# Substitutions in an antibody Fv against a BrnT family toxin

Target, a BrnT family toxin from Pseudomonadota: MRIESDPEKESTNKRKHGLDFSFAALVFTDPLAVTVYDRHENGEDRWHTFGEVGGYLILVVHTYPDPKVDDWVRVIGLREATPHERKRYEEGSFD

Starting Fv, numbered sequentially along each chain: VH: EVQLVQSGAEVKKPGESLKISCKGSGYSSIYDMDGWVRQMPGKGLEWMGIINPELSIARYSPSFQGQVTISADKSISTAYLQWSSLKASDTAMYYCARSLSVRRPLEFWGQGTLVTVSS VL: DIQMTQSPSSLSASVGDRVTITCRASQSVSNGLNWYQQKPGKAPKLLIYAADRLESGVPSRFSGSGSGTDFTLTISSLQPEDFATYYCQQDSGRRLTFGQGTKVEVK

Predicted complex (target, then binder):
């Protein structure tokens, strides 16, 4: 899997959420990780991937640099999921 | 090309334990996943669960949670499906399948292991 | 749980026919929808993933479309080797559920 990020966004995310972008790779190791479309913004489609790491549910906000290549992502944000998002993850879908 | 070879057919009695195997080529990344799928005689496909063999993280369908154990030995590229106490209703074909993608389509399939449980 | 419902449950067709099989999810699965083919006594084979992407080595007469809840597998011109059972499967939610299958039989 190829994971890219902007160093400035990585620094901003670390200050805001206390999480390193290196955790993004581990989110995708969750056999039940859930990827859902978020929105189109700044000329790009944004996606949300939720996966468990060490008992914590983590949200990765990312894009696909090439939409035909699933294992190439550009990470733009990373945070712990909210309790509401955890409930939806456990229910097996995000509507 | 990944080839998955499953252990041979099994004839068992209710209450017996069983562990079946699925051996493939070496795992290519920490994102490789092995899944188990049940097909009861004359019925469709049922997803049982999936494992990340690198991290030994297994997850189960609710219908199979607590009914089976999924495990892997990454050093020999082998996944396992295990029952502590078989039931007659466990009679089925069991497939293993592997995904090499974080999207997790089941790209490669074993030949199946027929498990027959009868008294 | 996300339920996957296929239509029809079975169909009869002749070689050369255009065959369309549908799959409906009870909740949105975005583009996380795969199609498999299974012949009697054989393991399933992946045909389509991510709704519309053809797996390597699969003939171009197979195509997939749809997103969200409604998906279609199309065989543009049915060949003798295409008589089989077809399954959809969602992989967007946690449960990775299969549809009940569609049997394509010789007319």
């Amino acid at each position: 899997m190829r994971i890219e990020s902007d160093p400035e966004k990585e620094s901003t995310n670390k200050r805001k959420h206390g999480l390193d972008f290196s955790f993004a790779a581990l989110v995708f190791t969750d056999p039940l990780a859930v990827t859902v479309y978020d929105r189109h913004e700044n000329g790009e489609d944004r996606w949300h991937t939720f996966g468990e790491v060490g008992g914590y549910l983590i949200l990765v906000v990312h894009t696909y640099p090439d939409p035909k290549v699933d294992d190439w992502v550009r990470v733009i944000g990373l945070r712990e999921a909210t309790p509401h998002e955890r409930k939806r993850y456990e229910e097996g879908s995000f509507d | 090309e990944v080839q998955l070879v499953q252990s041979g057919a099994e004839v068992k009695k209710p209450g017996e334990s069983l562990k079946i195997s699925c051996k493939g080529s070496g795992y290519s990344s920490i994102y490789d996943m092995d899944g188990w799928v049940r097909q009861m005689p004359g019925k469709g496909l049922e997803w049982m669960g999936i494992i990340n063999p690198e991290l030994s993280i297994a997850r189960y369908s609710p219908s199979f949670q607590g009914q089976v154990t999924i495990s892997a030995d990454k050093s020999i590229s082998t996944a396992y499906l295990q029952w502590s106490s078989l039931k007659a209703s466990d009679t089925a074909m069991y497939y293993c399948a592997r995904s090499l993608s974080v999207r997790r389509p089941l790209e490669f399939w074993g030949q199946g292991t027929l498990v027959t449980v009868s008294s | 749980d996300i339920q996957m419902t296929q239509s029809p449950s079975s169909l009869s067709a002749s070689v050369g026919d255009r065959v369309t099989i549908t799959c409906r999810a009870s909740q949105s699965v975005s583009n996380g929808l795969n199609w498999y083919q299974q012949k009697p006594g054989k393991a399933p084979k992946l045909l389509i993933y991510a709704a519309d992407r053809l797996e390597s080595g699969v003939p171009s007469r197979f195509s997939g479309s749809g997103s969200g809840t409604d998906f279609t597998l199309t065989i543009s011109s049915l060949q003798p080797e295409d008589f089989a059972t077809y399954y959809c499967q969602q992989d967007s939610g946690r449960r990775l559920t299969f549809g009940q299958g569609t049997k394509v039989e010789v007319k």

All structures and outcomes reported here were computed, not measured.

## Heavy Val102Pro + light Arg94Lys

Heavy Val102 in CDR-H3 packed against target Met1, Phe28 and Asp71, and light Arg94 in CDR-L3 against target Leu32, Tyr89 and Gly92. The substitutions were predicted to hurt binding severely, and the starting Fv remained the working design. No reliable complex emerged. Proline may have distorted its loop, or lysine lacked arginine's broad packing surface.

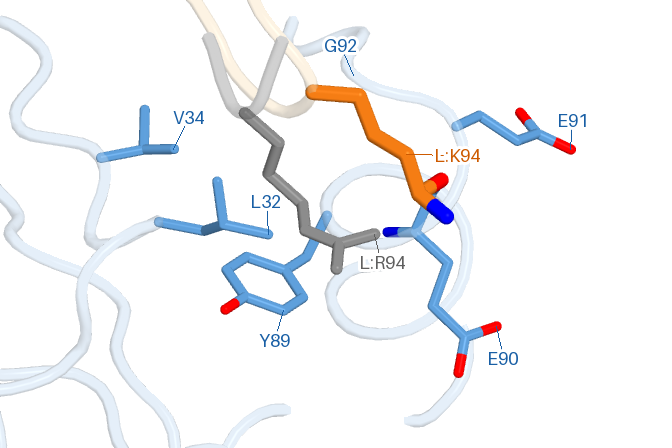
Light Arg94Lys near target Leu32 and Tyr89, with the old side chain gray, the new one orange and target residues blue. Throughout, dashed lines are the polar contacts of just the one model drawn; the text goes by what most predictions agree on, which may be fewer bonds.

## Heavy Ile30Met + Tyr31Asn + Val102Leu + light Tyr49Phe

Heavy Ile30 touched target Thr29, while heavy Tyr31 covered target Met1, Ala25, Phe28 and Thr29. Heavy Val102 shared that patch, and light Tyr49 grazed target Asp70. The candidate was a much looser predicted binder, with no dependable placement. Losing the tyrosine ring was a plausible, unisolated cause.

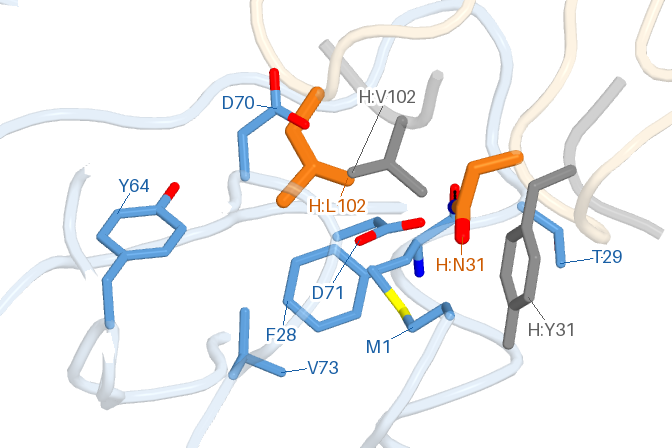
Heavy Val102Leu and Tyr31Asn near target Met1, Phe28 and Thr29.

## Light Asn31Tyr + Arg94Asn

Light Asn31 in CDR-L1 had no persistent contact, whereas light Arg94 lay against target Leu32 and Tyr89. Predicted affinity fell sharply, and the binding mode became uncertain. Asparagine was perhaps too short to replace arginine.

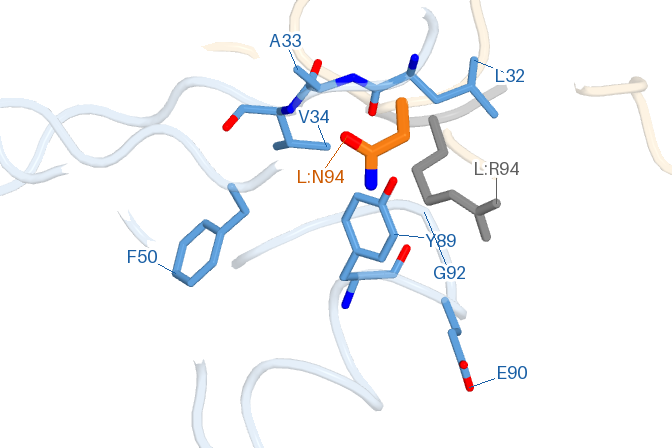
Light Arg94Asn, overlaid on the earlier pose, near target Leu32 and Tyr89.

## Heavy Met33Phe + Ser101Thr + light Gly93Ser + Arg95Tyr

Heavy Met33 in CDR-H1 contacted target Thr29 and Pro31. Heavy Ser101 skimmed target Asp70, and light Gly93 target Val34 and Gly92. Light Arg95 hydrogen-bonded to the target backbone at Glu90 and Glu91. The substitutions helped predicted binding, giving a new working design.

Heavy Phe33 extended to target Asp30, heavy Thr101 packed against target Asp70, light Ser93 against target Gly92, and light Tyr95 against target Leu32. Added packing apparently outweighed lost polar contacts, including the salt bridge from heavy Arg59 to target Glu52, although no single substitution could be credited.

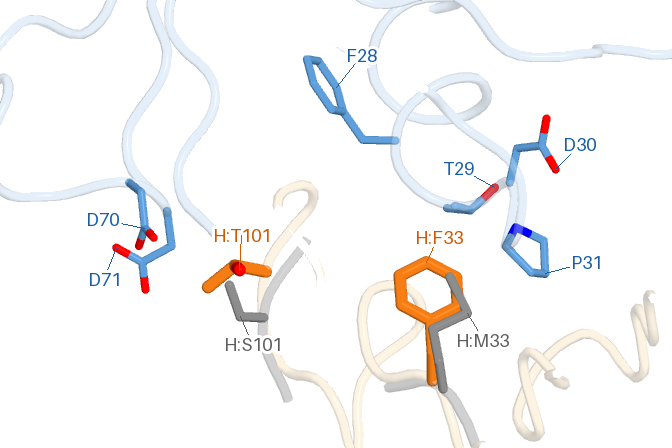
Heavy Met33Phe and Ser101Thr near target Thr29, Pro31 and Asp70.

## Heavy Arg103Leu

Heavy Arg103 in CDR-H3 rested against target Asp70. Leucine yielded a tighter predicted binder and was carried forward. It packed against target Met1, Phe28 and Thr35, while heavy Arg104 formed a salt bridge with target Asp70. The loop thus appeared to fill a largely nonpolar patch while still pairing with the nearby charge.

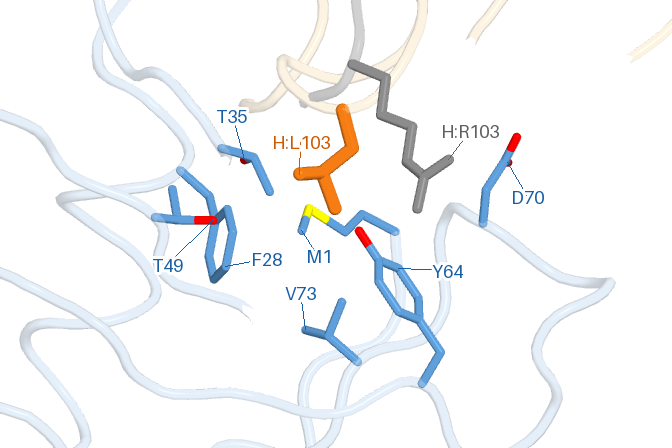
Heavy Arg103Leu near target Met1, Phe28, Thr35 and Asp70.

## Heavy Asn52Gln + Leu55Val

In CDR-H2, heavy Asn52 hydrogen-bonded to the backbone of target Thr29, and heavy Leu55 packed against the same residue. The pair was strongly affinity-reducing in the prediction, with no credible pose. Lengthening one side chain and shortening the other may have spoiled a close fit.

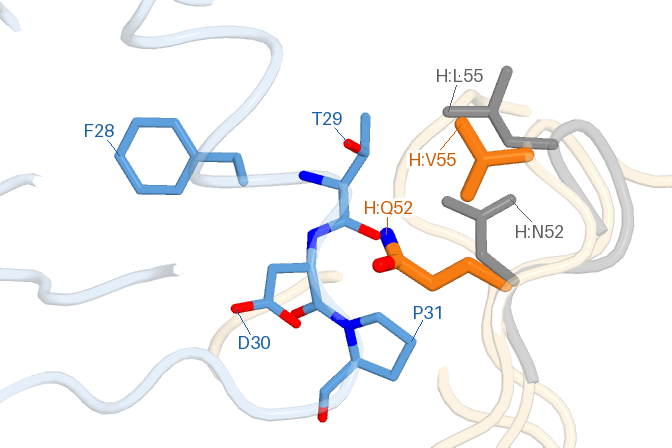
Heavy Asn52Gln and Leu55Val, overlaid on the earlier pose, near target Thr29.

## Heavy Ile30Val + Phe33Tyr + light Arg94Lys + Tyr95Ala

Heavy Ile30 touched target Thr29, and heavy Phe33 spanned target Thr29 to Pro31. Light Arg94 and Tyr95 both met target Leu32, with the arginine also hydrogen-bonding to the target Glu90 backbone. Predicted binding suffered greatly, and docking was unresolved. Reduced cover over target Leu32 may have contributed.

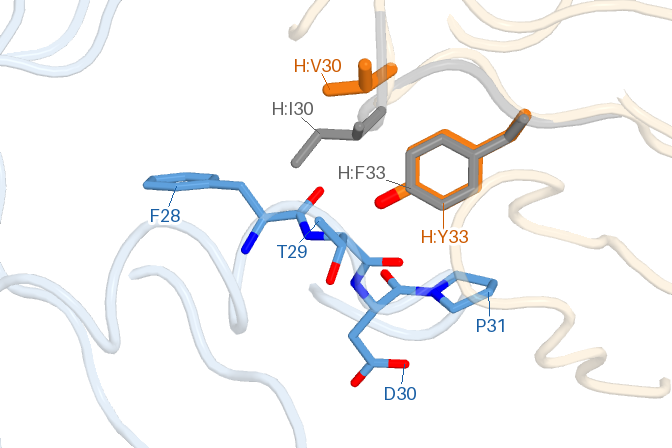
Heavy Phe33Tyr and Ile30Val, overlaid on the earlier pose, near target Thr29 and Pro31.

## Heavy Ile50Asp + Leu103Phe + light Asn31Ile + Ser93Asn

Heavy Ile50 contacted target Pro31, and heavy Leu103 the target Phe28 patch. Light Asn31 now touched target Trp47, while light Ser93 brushed target Val34 and Gly92. A far weaker binder was predicted, without a trustworthy structure. Burying aspartate against proline or crowding heavy position 103 could each have been costly.

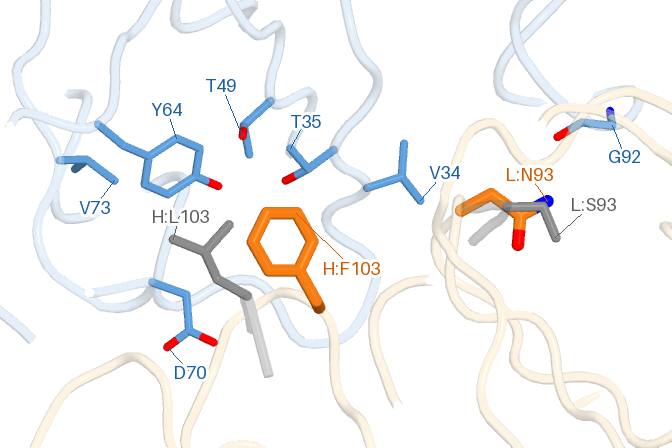
Heavy Leu103Phe and light Ser93Asn, overlaid on the earlier pose, near target Thr35, Tyr64 and Gly92.

## Heavy Arg59Met + light Val29Asp

Heavy Arg59 in CDR-H2 lay across target Pro31 and Leu32, and light Val29 made no steady contact. Modelled affinity dropped steeply, leaving no settled pose. Valine here usually anchors CDR-L1 by pointing inward, so aspartate may have disrupted the loop independently of the lost arginine.

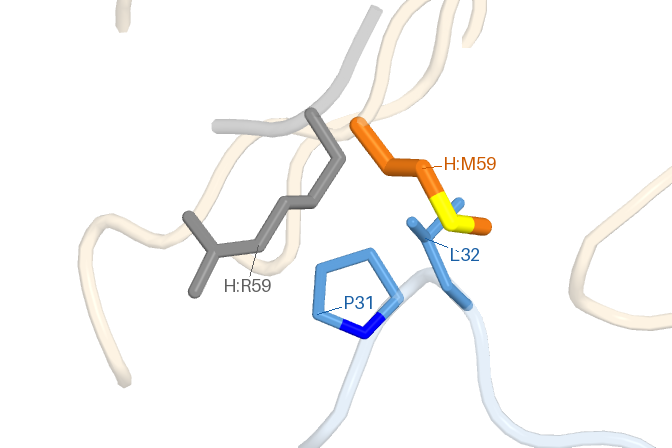
Heavy Arg59Met, overlaid on the earlier pose, near target Pro31 and Leu32.

## Heavy Ile57Phe + Arg59Gln

Both original residues packed against target Pro31, and heavy Arg59 also reached target Leu32. The pair was predicted to impair binding badly, and no convincing complex formed. The ring may have been too bulky, or arginine's length and charge may have mattered beside this acidic target.

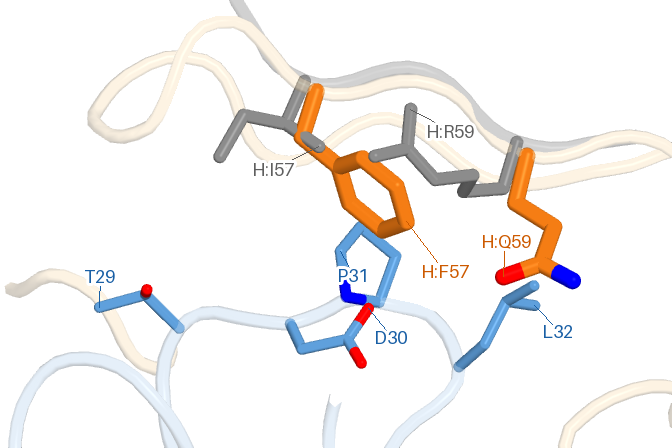
Heavy Ile57Phe and Arg59Gln, overlaid on the earlier pose, near target Pro31 and Leu32.

## Heavy Arg104Leu + light Val29Leu + Arg53Gly + Ser92Asp

Heavy Arg104 and light Arg53 both formed salt bridges with target Asp70, and the latter also bonded to the target Pro67 backbone. Light Val29 lacked stable contacts, and light Ser92 skirted target Val34 to Val36. The candidate was expected to bind far more loosely and could not be placed reliably. Stripping positive charge from around target Asp70 was a likely contributor.

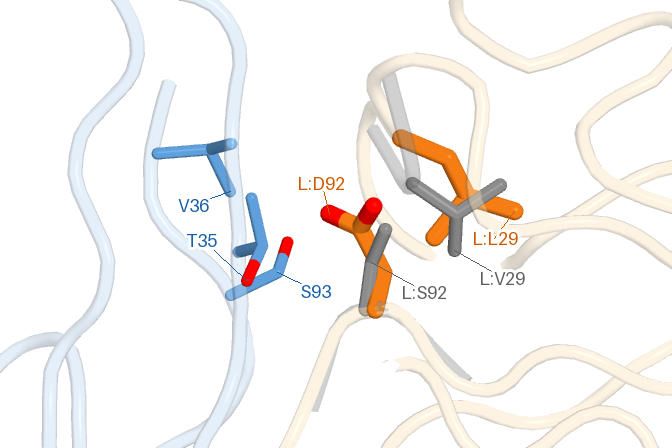
Light Ser92Asp and Val29Leu, overlaid on the earlier pose, near target Thr35, Val36 and Ser93.

## Heavy Ile57Met + Leu103Trp

Heavy Ile57 touched target Pro31, and heavy Leu103 target Met1, Phe28 and Thr35. The computed effect was a large loss of affinity.

Heavy Met57 kept its contact. Heavy Trp103 retained target Met1 and Phe28, reached Tyr64 and Val73, and hydrogen-bonded to Thr35. However, light Gln27 and Ser28 lost their hydrogen bonds to target Ser93. The large ring may have shifted the Fv, although the contacts did not explain so large a decline.

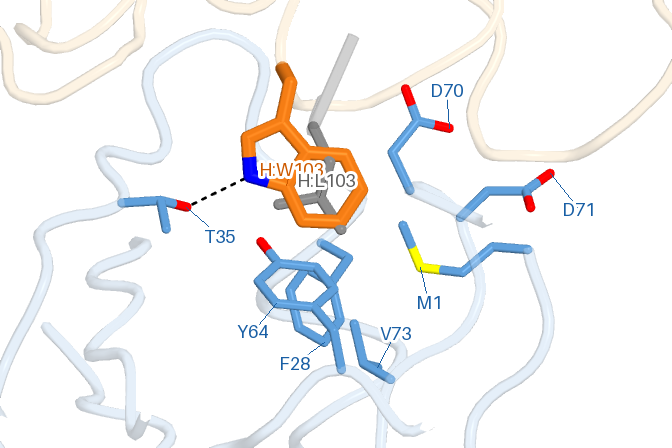
Heavy Leu103Trp near target Phe28, Thr35, Tyr64 and Val73.

## Heavy Phe33Met + Ile51Val + Val102Ala + light Ser93Thr

Heavy Phe33 covered target Thr29 to Pro31, heavy Ile51 grazed target Pro31, and heavy Val102 contacted target Phe28 and Ala33. Light Ser93 lightly touched target Val34 and Gly92. These substitutions hurt predicted binding.

Light Thr93 packed against target Gly92, but heavy Met33 lost target Asp30, heavy Ala102 lost target Ala33, and the CDR-L1 hydrogen bonds to target Ser93 disappeared. Small losses probably accumulated.

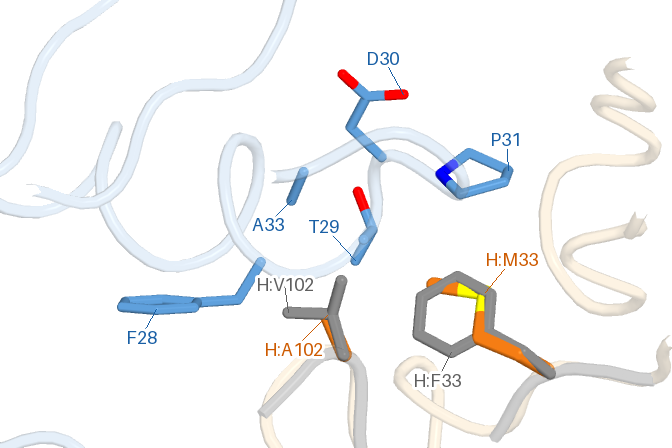
Heavy Phe33Met and Val102Ala near target Phe28, Asp30 and Ala33.

## Light Tyr49His + Ser92Gly

Light Tyr49, a framework residue, hydrogen-bonded to target Asp70, and light Ser92 only skimmed target Val34 to Val36. The pair yielded a tighter predicted binder, which became the working design.

Light His49 preserved the hydrogen bond, light Gly92 remained in marginal contact, and light Ser30 gained packing against target Val36. Glycine may have let the light chain settle closer, but the substitutions were not tested separately.

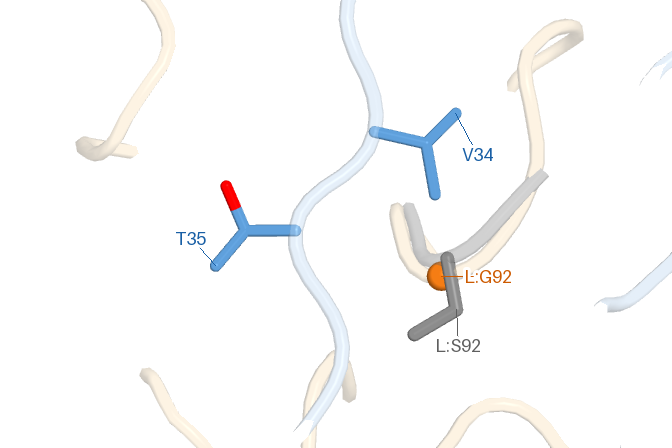
Light Ser92Gly near target Val34 and Thr35.

## Heavy Val102Met + light Arg94Ile

Heavy Val102 sat against target Phe28 and Ala33, and light Arg94 against target Leu32, Tyr89 and Glu90. Predicted affinity was greatly reduced, with no well-defined complex. Isoleucine could not replace arginine's hydrogen bond to the target Glu90 backbone, and methionine may have fitted the valine site poorly.

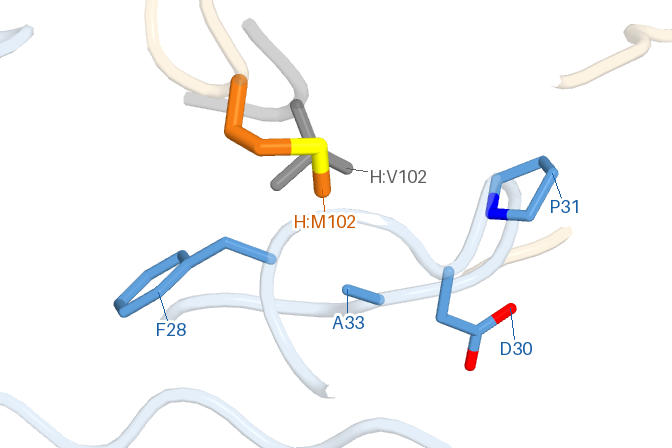
Heavy Val102Met, overlaid on the earlier pose, near target Phe28 and Ala33.

## Heavy Ile50Ala + Leu103Ile + light Ser28Arg + Ser30Val

Heavy Ile50 contacted target Pro31, and heavy Leu103 the target Phe28 patch. Light Ser28 touched target Asp95 and bonded through its backbone to target Ser93. Light Ser30 touched target Val36 and bonded to the target Tyr37 backbone. The substitutions weakened modelled binding.

Heavy Ala50 scarcely reached the proline, and heavy Ile103 moved to target Tyr64 and Asp70. Light Arg28 and Val30 packed against target Asp95 and Tyr37, respectively, without either hydrogen bond. Shape and polar pairing both seemed to suffer.

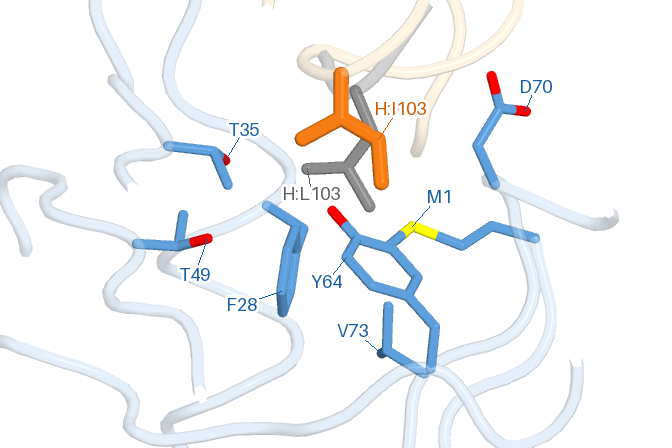
Heavy Leu103Ile near target Phe28, Tyr64 and Asp70.

## Heavy Phe33Leu

Heavy Phe33 lay over target Thr29, Asp30 and Pro31. Leucine gave a binder predicted to be about equivalent, and phenylalanine was retained. Heavy Leu33 touched only target Pro31, but heavy Arg104 gained a hydrogen bond to that residue's backbone and packing against target Leu32. This rearrangement may have compensated, suggesting that a ring was not essential.

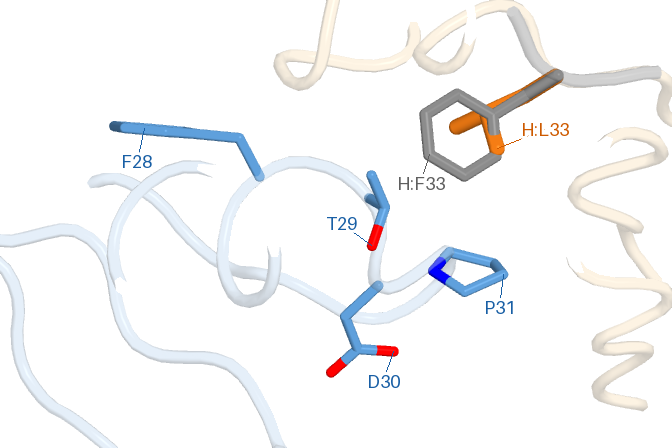
Heavy Phe33Leu near target Thr29, Asp30 and Pro31.

## Final design and target preferences

The best design carried heavy Met33Phe + Ser101Thr + Arg103Leu and light Tyr49His + Ser92Gly + Gly93Ser + Arg95Tyr. It had a confidently modelled interface and was predicted to bind far better than the starting Fv.

Final sequence: VH: EVQLVQSGAEVKKPGESLKISCKGSGYSSIYDFDGWVRQMPGKGLEWMGIINPELSIARYSPSFQGQVTISADKSISTAYLQWSSLKASDTAMYYCARSLTVLRPLEFWGQGTLVTVSS VL: DIQMTQSPSSLSASVGDRVTITCRASQSVSNGLNWYQQKPGKAPKLLIHAADRLESGVPSRFSGSGSGTDFTLTISSLQPEDFATYYCQQDGSRYLTFGQGTKVEVK

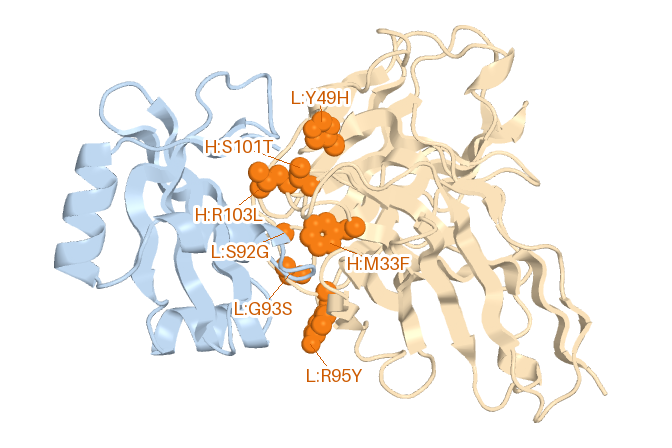
The final complex, with the target pale blue, the binder pale orange and substituted side chains as orange spheres.

The predictions favored close, mostly nonpolar packing over target Met1 and Phe28 to Leu32. Heavy Tyr31, Val102 and Leu103 covered target Phe28, with Leu103 the only gain traced to a single substitution. Target Pro31 suited phenylalanine or leucine at heavy 33, alongside heavy Ile50 and Ile57. Heavy Arg59 and light Arg94 and Tyr95 enclosed target Leu32.

Polar partners were favored around this core: heavy Asn52 for the target Thr29 backbone, heavy Arg104 and light His49 for target Asp70, and small CDR-L1 serines for target Tyr37 and Ser93.

The predictions disfavored candidates with aromatic or beta-branched residues at heavy 103, replacements of heavy Val102, heavy Arg59 or light Arg94, new aspartates, or loss of the arginines near target Asp70. Because those substitutions always came with others, their individual costs remained uncertain.